A minibinder against a phage protein

The starting design is a largely helical, 93-residue minibinder that lies against helices and strands of its target, a phage protein. All structures and binding changes here are computed, and none has been confirmed by measurement.

Target: MEIKVNEQTQRFYLAFDEWVQWVPAVGHGIKVGQYHFCAIPLSDSINVSEVTSGVKAISVPINLKVWMLTSTKEDTMRFLEKVGEHLKIIMEERGDFDELLKKQKKIAFERLGAMPPIENIDTDWIFEEESEVVH

Starting binder: SDDDDDDEDEDKLIDEVLKEMAKKRKKNGFFPAEMKVDLEKFKKEFKEGLKFLKEYKGKVKDDDSNPIVKEMKSTIDTFEKLKKLLKKKKKKQ

Structure prediction before any mutation:
């Protein structure tokens, strides 16, 4: 089963239980075979969600180990590949993942409506605004 | 041994290692720029990791097919790298 991390930053949409809207979130896609996940950094964890349903698959705490493993962009991409390997094990152990996804996509659509399109994010404008801030 | 009685010096070296890691940690394109790192939490985890190495290094079975074993070996490898960074700092002192 192939694992590939998208180095292009994207905007994804998440289906949190306590929210009545799709929640936009910025991160990186992780392809695991035919499945697509996204890794979204939050304040103390990385939310790893299935892209088509917006439903969380796992949460990775940002502890010292994770912090060390993500010290550079290259390290971060390799770390996200390891997250993909973990996801592969979880999916192989569940056995019913396709049925779970179909159910979750239906629930999310009924509750939230159509998911907005996933978009590539250009982060260069963020740094442009910072460089305009003088001293 | 009496290495524990010099915890204050080791504590300072741990702080220096963590601060250098934070300083080298530039824009990696994943974490938001305003994300604050709790260095005091990481210092506690660093110390706990060194204790973990004393307790478990060499005691983990070689069973790479077991996800728990793989995760423990990854944890051991990570803290061995941190211990090496601490030794480098100590050697510069």
């Amino acid at each position: 089963m192939e694992i590939k991390v998208n180095e292009q930053t994207q905007r994804f949409y998440l289906a949190f239980d306590e929210w009545v809207q799709w929640v936009p979130a910025v991160g990186h896609g992780i392809k695991v075979g035919q499945y697509h996940f996204c890794a979204i950094p939050l304040s103390d964890s990385i939310n790893v969600s299935e892209v088509t349903s917006g439903v969380k698959a796992i949460s990775v705490p940002i502890n010292l180990k994770v912090w060390m493993l993500t010290s550079t962009k290259e390290d971060t991409m390799r770390f996200l590949e390891k997250v993909g390997e973990h996801l592969k094990i979880i999916m192989e152990e569940r056995g019913d993942f396709d049925e779970l996804l179909k159910k979750q996509k239906k629930i999310a659509f009924e509750r939230l409506g159509a998911m907005p399109p996933i978009e590539n994010i250009d982060t260069d404008w963020i740094f442009e605004e910072e460089s305009e801030v003088v001293h | 041994s009496d290495d524990d009685d010099d915890d204050e010096d080791e504590d300072k070296l741990i702080d220096e290692v963590l601060k250098e890691m934070a300083k080298k940690r530039k824009k990696n394109g994943f974490f938001p720029a305003e994300m604050k790192v709790d260095l005091e939490k990481f210092k506690k985890e660093f110390k706990e990791g060194l204790k973990f190495l004393k307790e478990y290094k060499g005691k983990v079975k070689d069973d790479d097919s077991n996800p728990i074993v793989k995760e423990m070996k990854s944890t051991i490898d990570t803290f061995e790298k941190l211990k090496k960074l601490l030794k480098k700092k100590k050697k510069k002192q």

Binder helix 1 sets M21, A22 and R25 against target W67. From helix 2, F30 and F31 reach a mostly nonpolar patch around target P41 and I46. Helix 3 brings F42, E45 and F46 to target L64, and helix 4 runs past target K65 and M68. Each round modifies the best design so far and is compared with it.

In round 1, F42M+F46E+L85V renders the binder far less sticky in the prediction. No reliable pose emerges. Both phenylalanines covered target L64, F42 also reaching N63 and W67, while L85 only grazed M68. Losing both rings and putting a charge beside a leucine is a plausible cause.

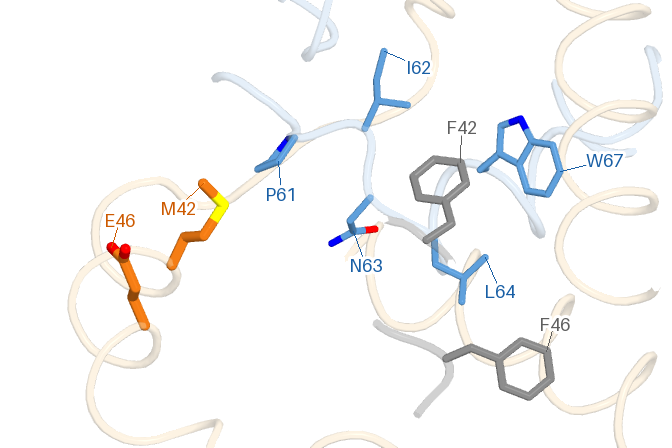
F42M+F46E overlaid on the earlier pose near target L64 and W67, with old side chains gray, new ones orange and target residues blue. Dashes in these pictures mark polar contacts in a single prediction; the description keeps to bonds found in a majority of the models.

With E34G+S74E+T78V in round 2, the binder is predicted to bind more avidly. On helix 4, S74 hydrogen-bonded to target K65, whereas E74 forms salt bridges with K65 and K82 and lies against L69. V78 swaps threonine's hydroxyl for a methyl and adds target L69 to its contacts with K65 and M68. G34, in helix 2, only brushes the target. Better charge pairing and nonpolar packing could both contribute, and this becomes the best design so far.

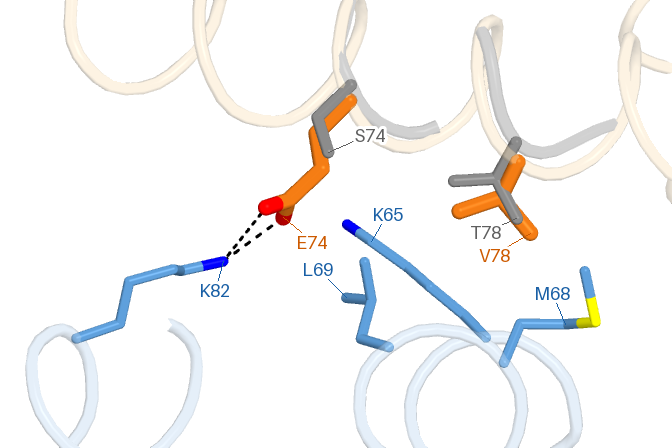
T78V+S74E by target K65, M68, L69 and K82, with the old binder overlaid on the new pose.

Introducing K36R+E45H in round 3 sharply decreases predicted affinity. The model finds no convincing pose. Loop residue K36 rested on target S43, and E45 lay along N63 and L64, hydrogen-bonding to the L64 backbone. Arginine keeps lysine's charge, so I suspect the histidine more.

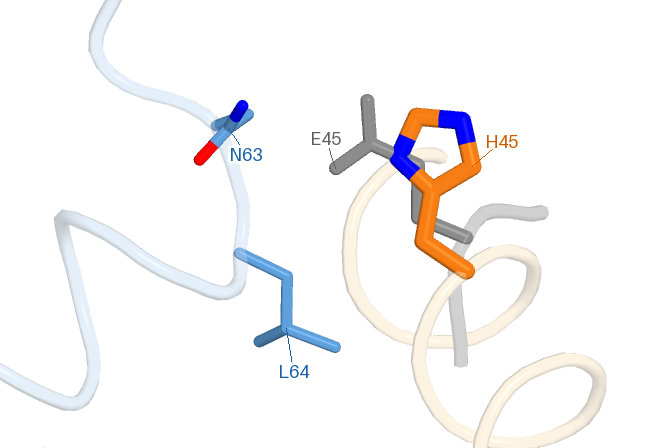
E45H beside target N63 and L64.

In round 4, M21L+M35V leaves the modelled binder about as sticky as before. L21 covers target W67 and M68 as methionine did. The shorter V35 gives up the loop's contacts with target I46, I62 and T70, which suggests they are dispensable. Neither substitution is kept.

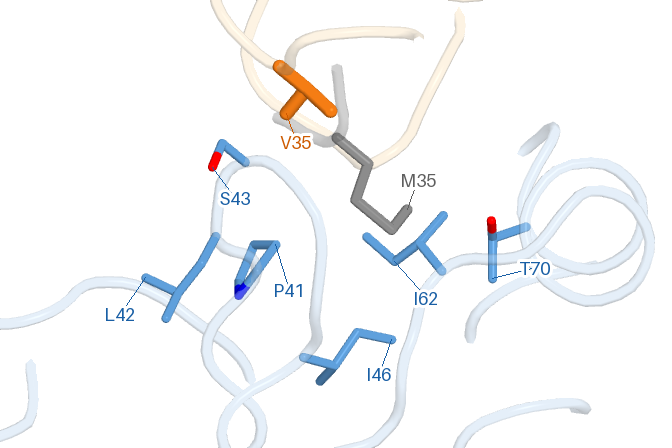
M35V near target I46, I62 and T70.

With M21L+F30Y+A33Y in round 5, the binder is expected to bind much as before. L21 again preserves its contacts, and Y33 skims target P41. F30 sat on target V26, P41 and T123, while Y30 moves to T72, K73 and T76 and hydrogen-bonds to H28. This looks like an even trade, and the set is dropped.

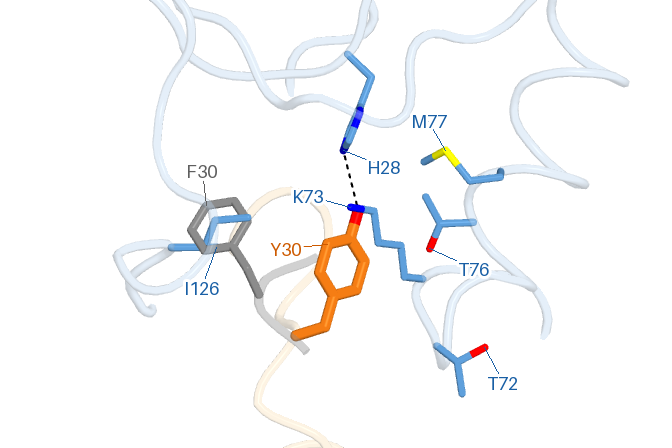
F30Y near target H28, T72, K73 and T76, with the old binder overlaid on the new pose.

Introducing G34A+E45I in round 6 greatly lowers predicted affinity. A34 gains a contact with target P41, but I45 has no lasting partner, and binder K41 loses its hydrogen bond to the target I62 backbone. Isoleucine's side chain cannot make glutamate's bond to L64, which probably matters.

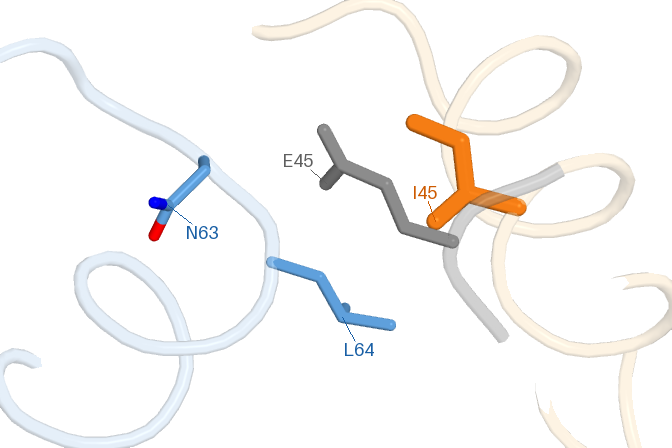
E45I beside target N63 and L64.

In round 7, L18D+M21Q makes the binder much less sticky in the model. Q21 abandons target W67 and M68 to hydrogen-bond with S71, and binder A22 also leaves W67. L18 only grazed the target, but aspartate there puts a charge near the tryptophan. Polar groups seem ill suited to this face of helix 1.

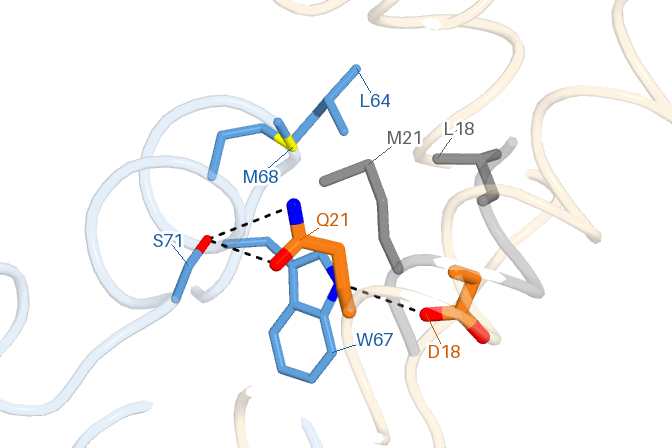
M21Q+L18D near target L64, W67, M68 and S71.

With A22I+F31L+M35A in round 8, predicted binding is about the same. I22 stays on target W67. F31 spanned target H28, A39, P41, I46, T76 and L80, yet L31 and A35 hardly reach the target. The contacts do not explain why this costs so little. The set is not adopted.

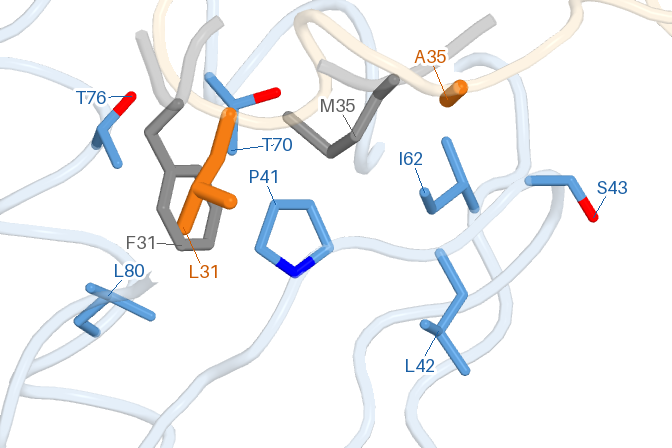
F31L+M35A near target P41, I62, T76 and L80.

Introducing M35T+F42I in round 9 cuts predicted affinity steeply. No dependable pose remains. Since smaller residues at position 35 were tolerated earlier, F42I is the likelier cause. A branched isoleucine may be unable to cover target N63, L64 and W67 as the flat ring does.

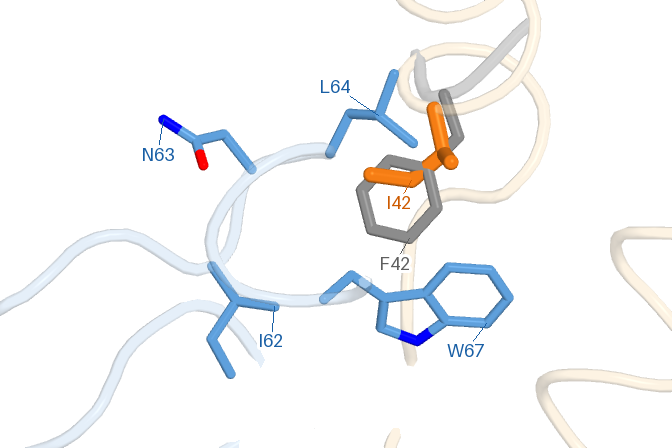
F42I near target N63, L64 and W67.

In round 10, F31E+E74F yields a binder predicted to be less sticky. E31 makes no persistent contact with the mostly nonpolar patch that phenylalanine occupied. F74 rests on target L69 and K82 but cannot form the salt bridges. Either mismatch could account for the loss.

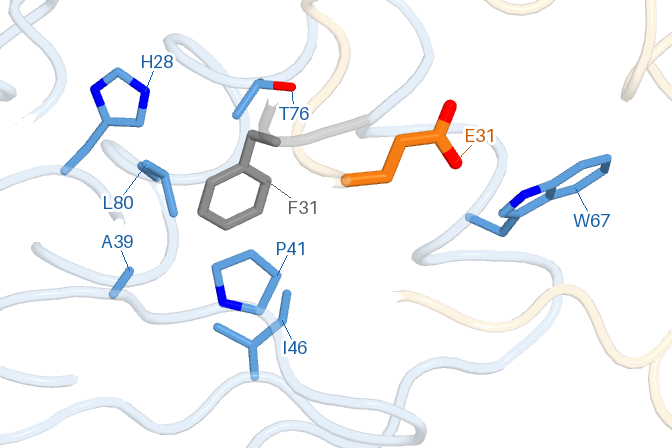
F31E near target A39, P41, I46 and L80.

With R25K+F31L+V78A in round 11, the binder is expected to bind far less avidly. K25 keeps arginine's hydrogen bonds to target W67 and T70 but loses the one to S71. L31 shifts to target I62, W67 and T70, and A78 retains M68 while releasing K65 and L69. F31L was tolerated in round 8, so the other substitutions, or the combination, are more suspect.

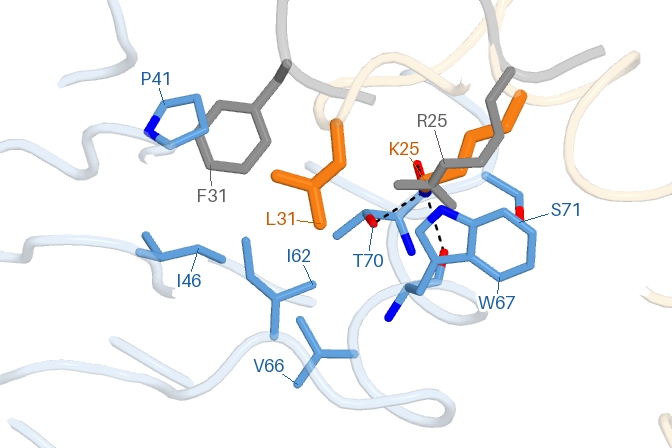
F31L+R25K near target I62, W67, T70 and S71.

Introducing V37A+F46L+E74Y in round 12 strongly reduces computed affinity. The pose shifts, although A37 still meets target W67 and L46 still meets L64. Y74 lies on target L69 and K82 without the salt bridges. Lost charge pairing and smaller nonpolar side chains may both count.

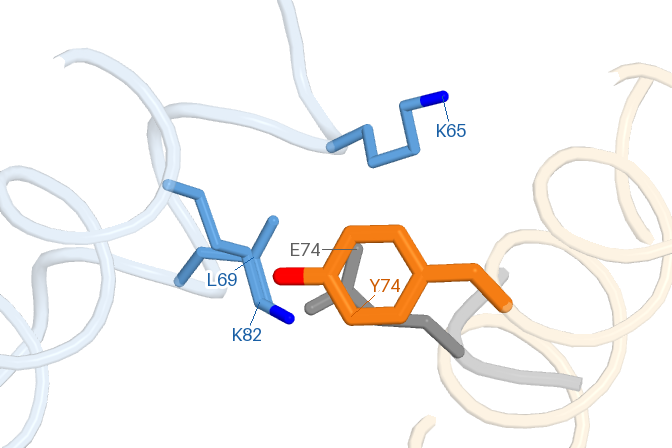
E74Y near target K65, L69 and K82.

In round 13, A22M+K41N+E45I leaves the modelled binder far less sticky. M22 remains on target W67, but N41 loses lysine's hydrogen bond to the I62 backbone. I45 touches target L64 this time, again without a hydrogen bond. As in round 6, helix 3 has lost both backbone anchors, a likely explanation.

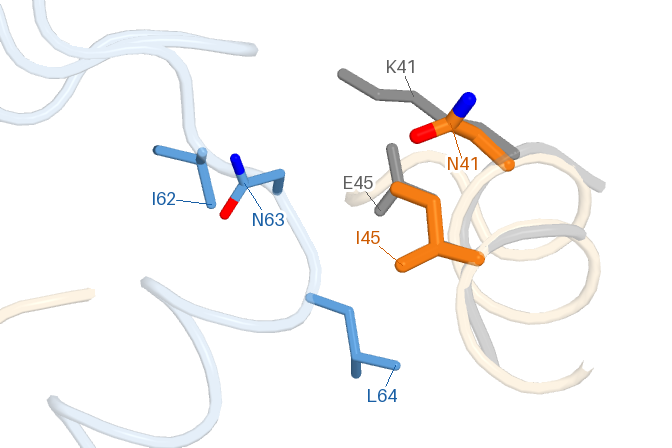
E45I+K41N near target I62, N63 and L64.

With F30L+L82I in round 14, the binder is predicted to bind less avidly. L30 leaves target V26, P41 and T123 for K73 and T76, moving much as tyrosine did but without a ring or hydrogen bond. I82 keeps target L64 and M68, though binder F79 slips off L64. Either change might loosen the fit.

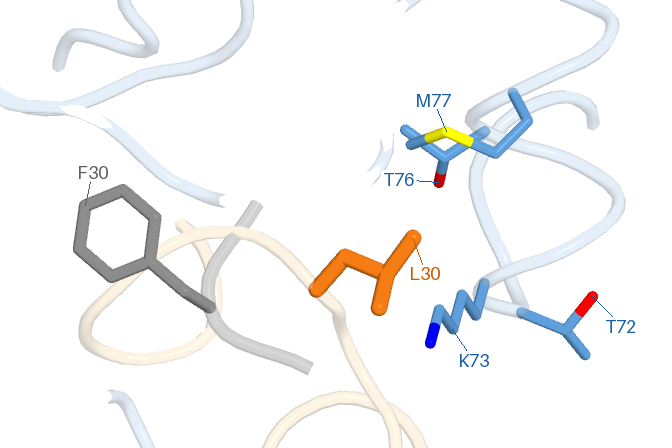
F30L near target K73 and T76, with the old binder overlaid on the new pose.

Introducing K36F+E45Q in round 15 leaves predicted affinity essentially unchanged. F36 sits on target S43 as lysine did, and Q45 preserves the hydrogen bond to the L64 backbone. Set beside histidine and isoleucine, this suggests that position 45 needs the reach and hydrogen bond more than the charge. The pair is not carried forward.

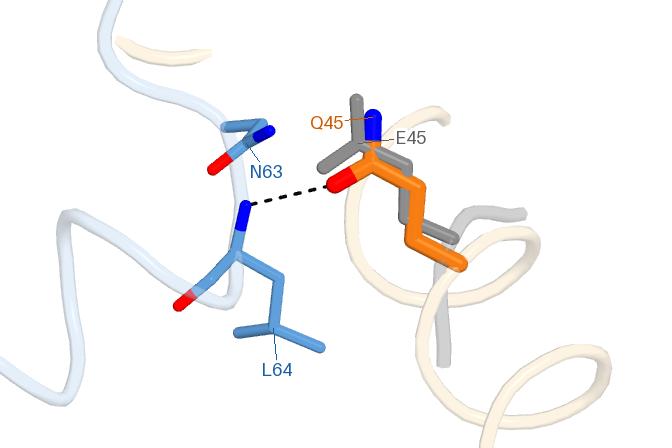
E45Q beside target N63 and L64.

In round 16, F46R+E71F renders the binder much less sticky by prediction. The model cannot place it reliably. Arginine brings a charge to the position that covered target L64, and phenylalanine removes E71's salt bridges with target K65 and K82. Both look poorly matched to their surroundings.

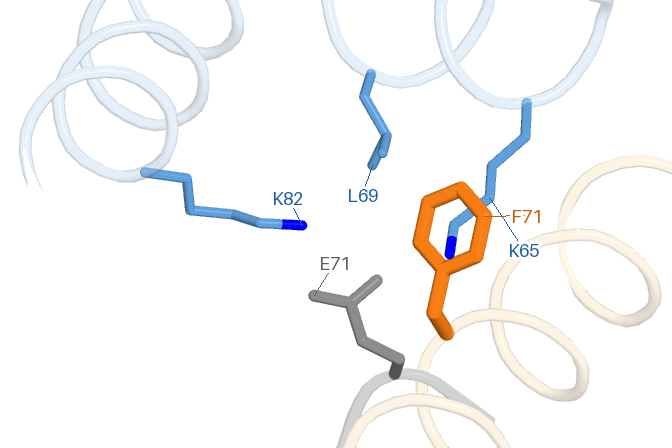
E71F overlaid on the earlier pose near target K65, L69 and K82.

With M21L+N28A in round 17, the binder is predicted to bind more avidly. L21 holds target W67 and M68, while A28 gives up asparagine's hydrogen bond to the target S71 backbone and only brushes the surface. The contacts do not explain the gain. M21L appeared in two neutral rounds, which hints at N28A, perhaps through alanine's preference for helices, but neither was tested alone. Both join the best design so far.

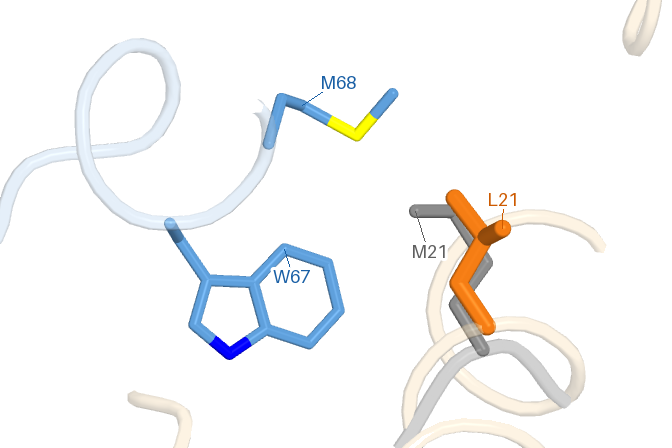
M21L against target W67 and M68.

Introducing E10D+R25N+E74V in round 18 greatly decreases predicted affinity. The pose shifts, with position 10 still making no steady contact. The shorter N25 keeps target W67 but loses arginine's hydrogen bonds to T70, and V74 touches L69 with no salt bridges. Both polar losses probably contribute.

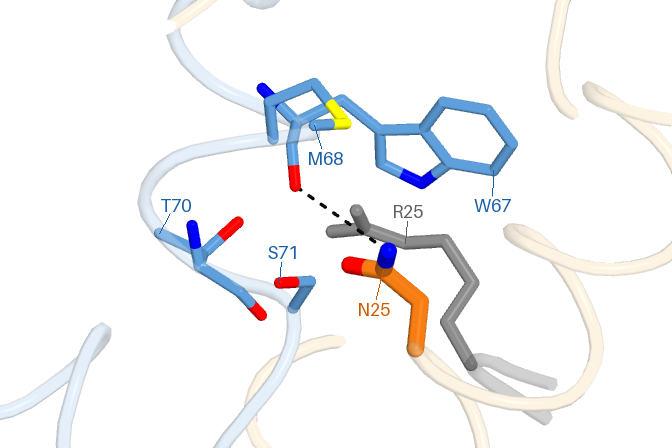
R25N near target W67 and T70.

The best design overall comes from round 17 and carries M21L+N28A+E34G+S74E+T78V. It is predicted to bind far better than the start, with a confidently modelled interface.

Final binder: SDDDDDDEDEDKLIDEVLKELAKKRKKAGFFPAGMKVDLEKFKKEFKEGLKFLKEYKGKVKDDDSNPIVKEMKETIDVFEKLKKLLKKKKKKQ

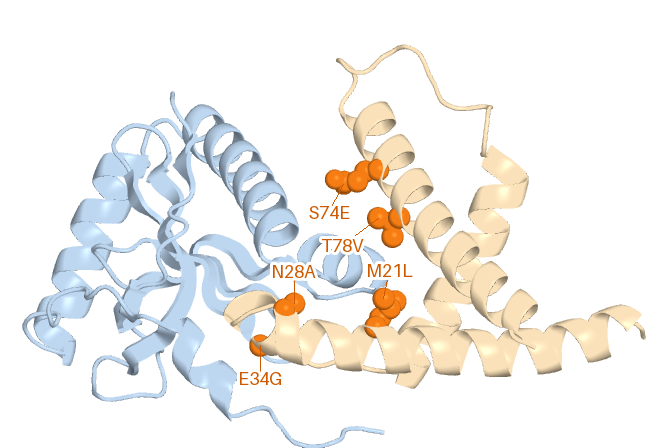
The final complex, with the target pale blue, the binder pale orange and side chains that differ from the start as orange spheres.

Because substitutions came in groups, the preferences at single positions are inferences. The predictions favor nonpolar cover over target L64, W67, M68 and L69, supplied by binder F42 and F46, leucine or methionine at 21, V78 and L82. They favor glutamates at binder 71 and 74, facing target K65 and K82. They also favor long polar side chains that reach the target backbone: R25 to W67 and T70, K41 to I62, and glutamate or glutamine at 45 to L64. On helix 2, an aromatic ring suits position 30 and a nonpolar residue suits 31, while 35 tolerates smaller nonpolar residues and 28 does well as alanine. The things to avoid are charged or polar groups on the nonpolar patches, replacing F42 or F46, shortening R25, and trading the salt bridges or helix 3's backbone hydrogen bonds for hydrophobic bulk.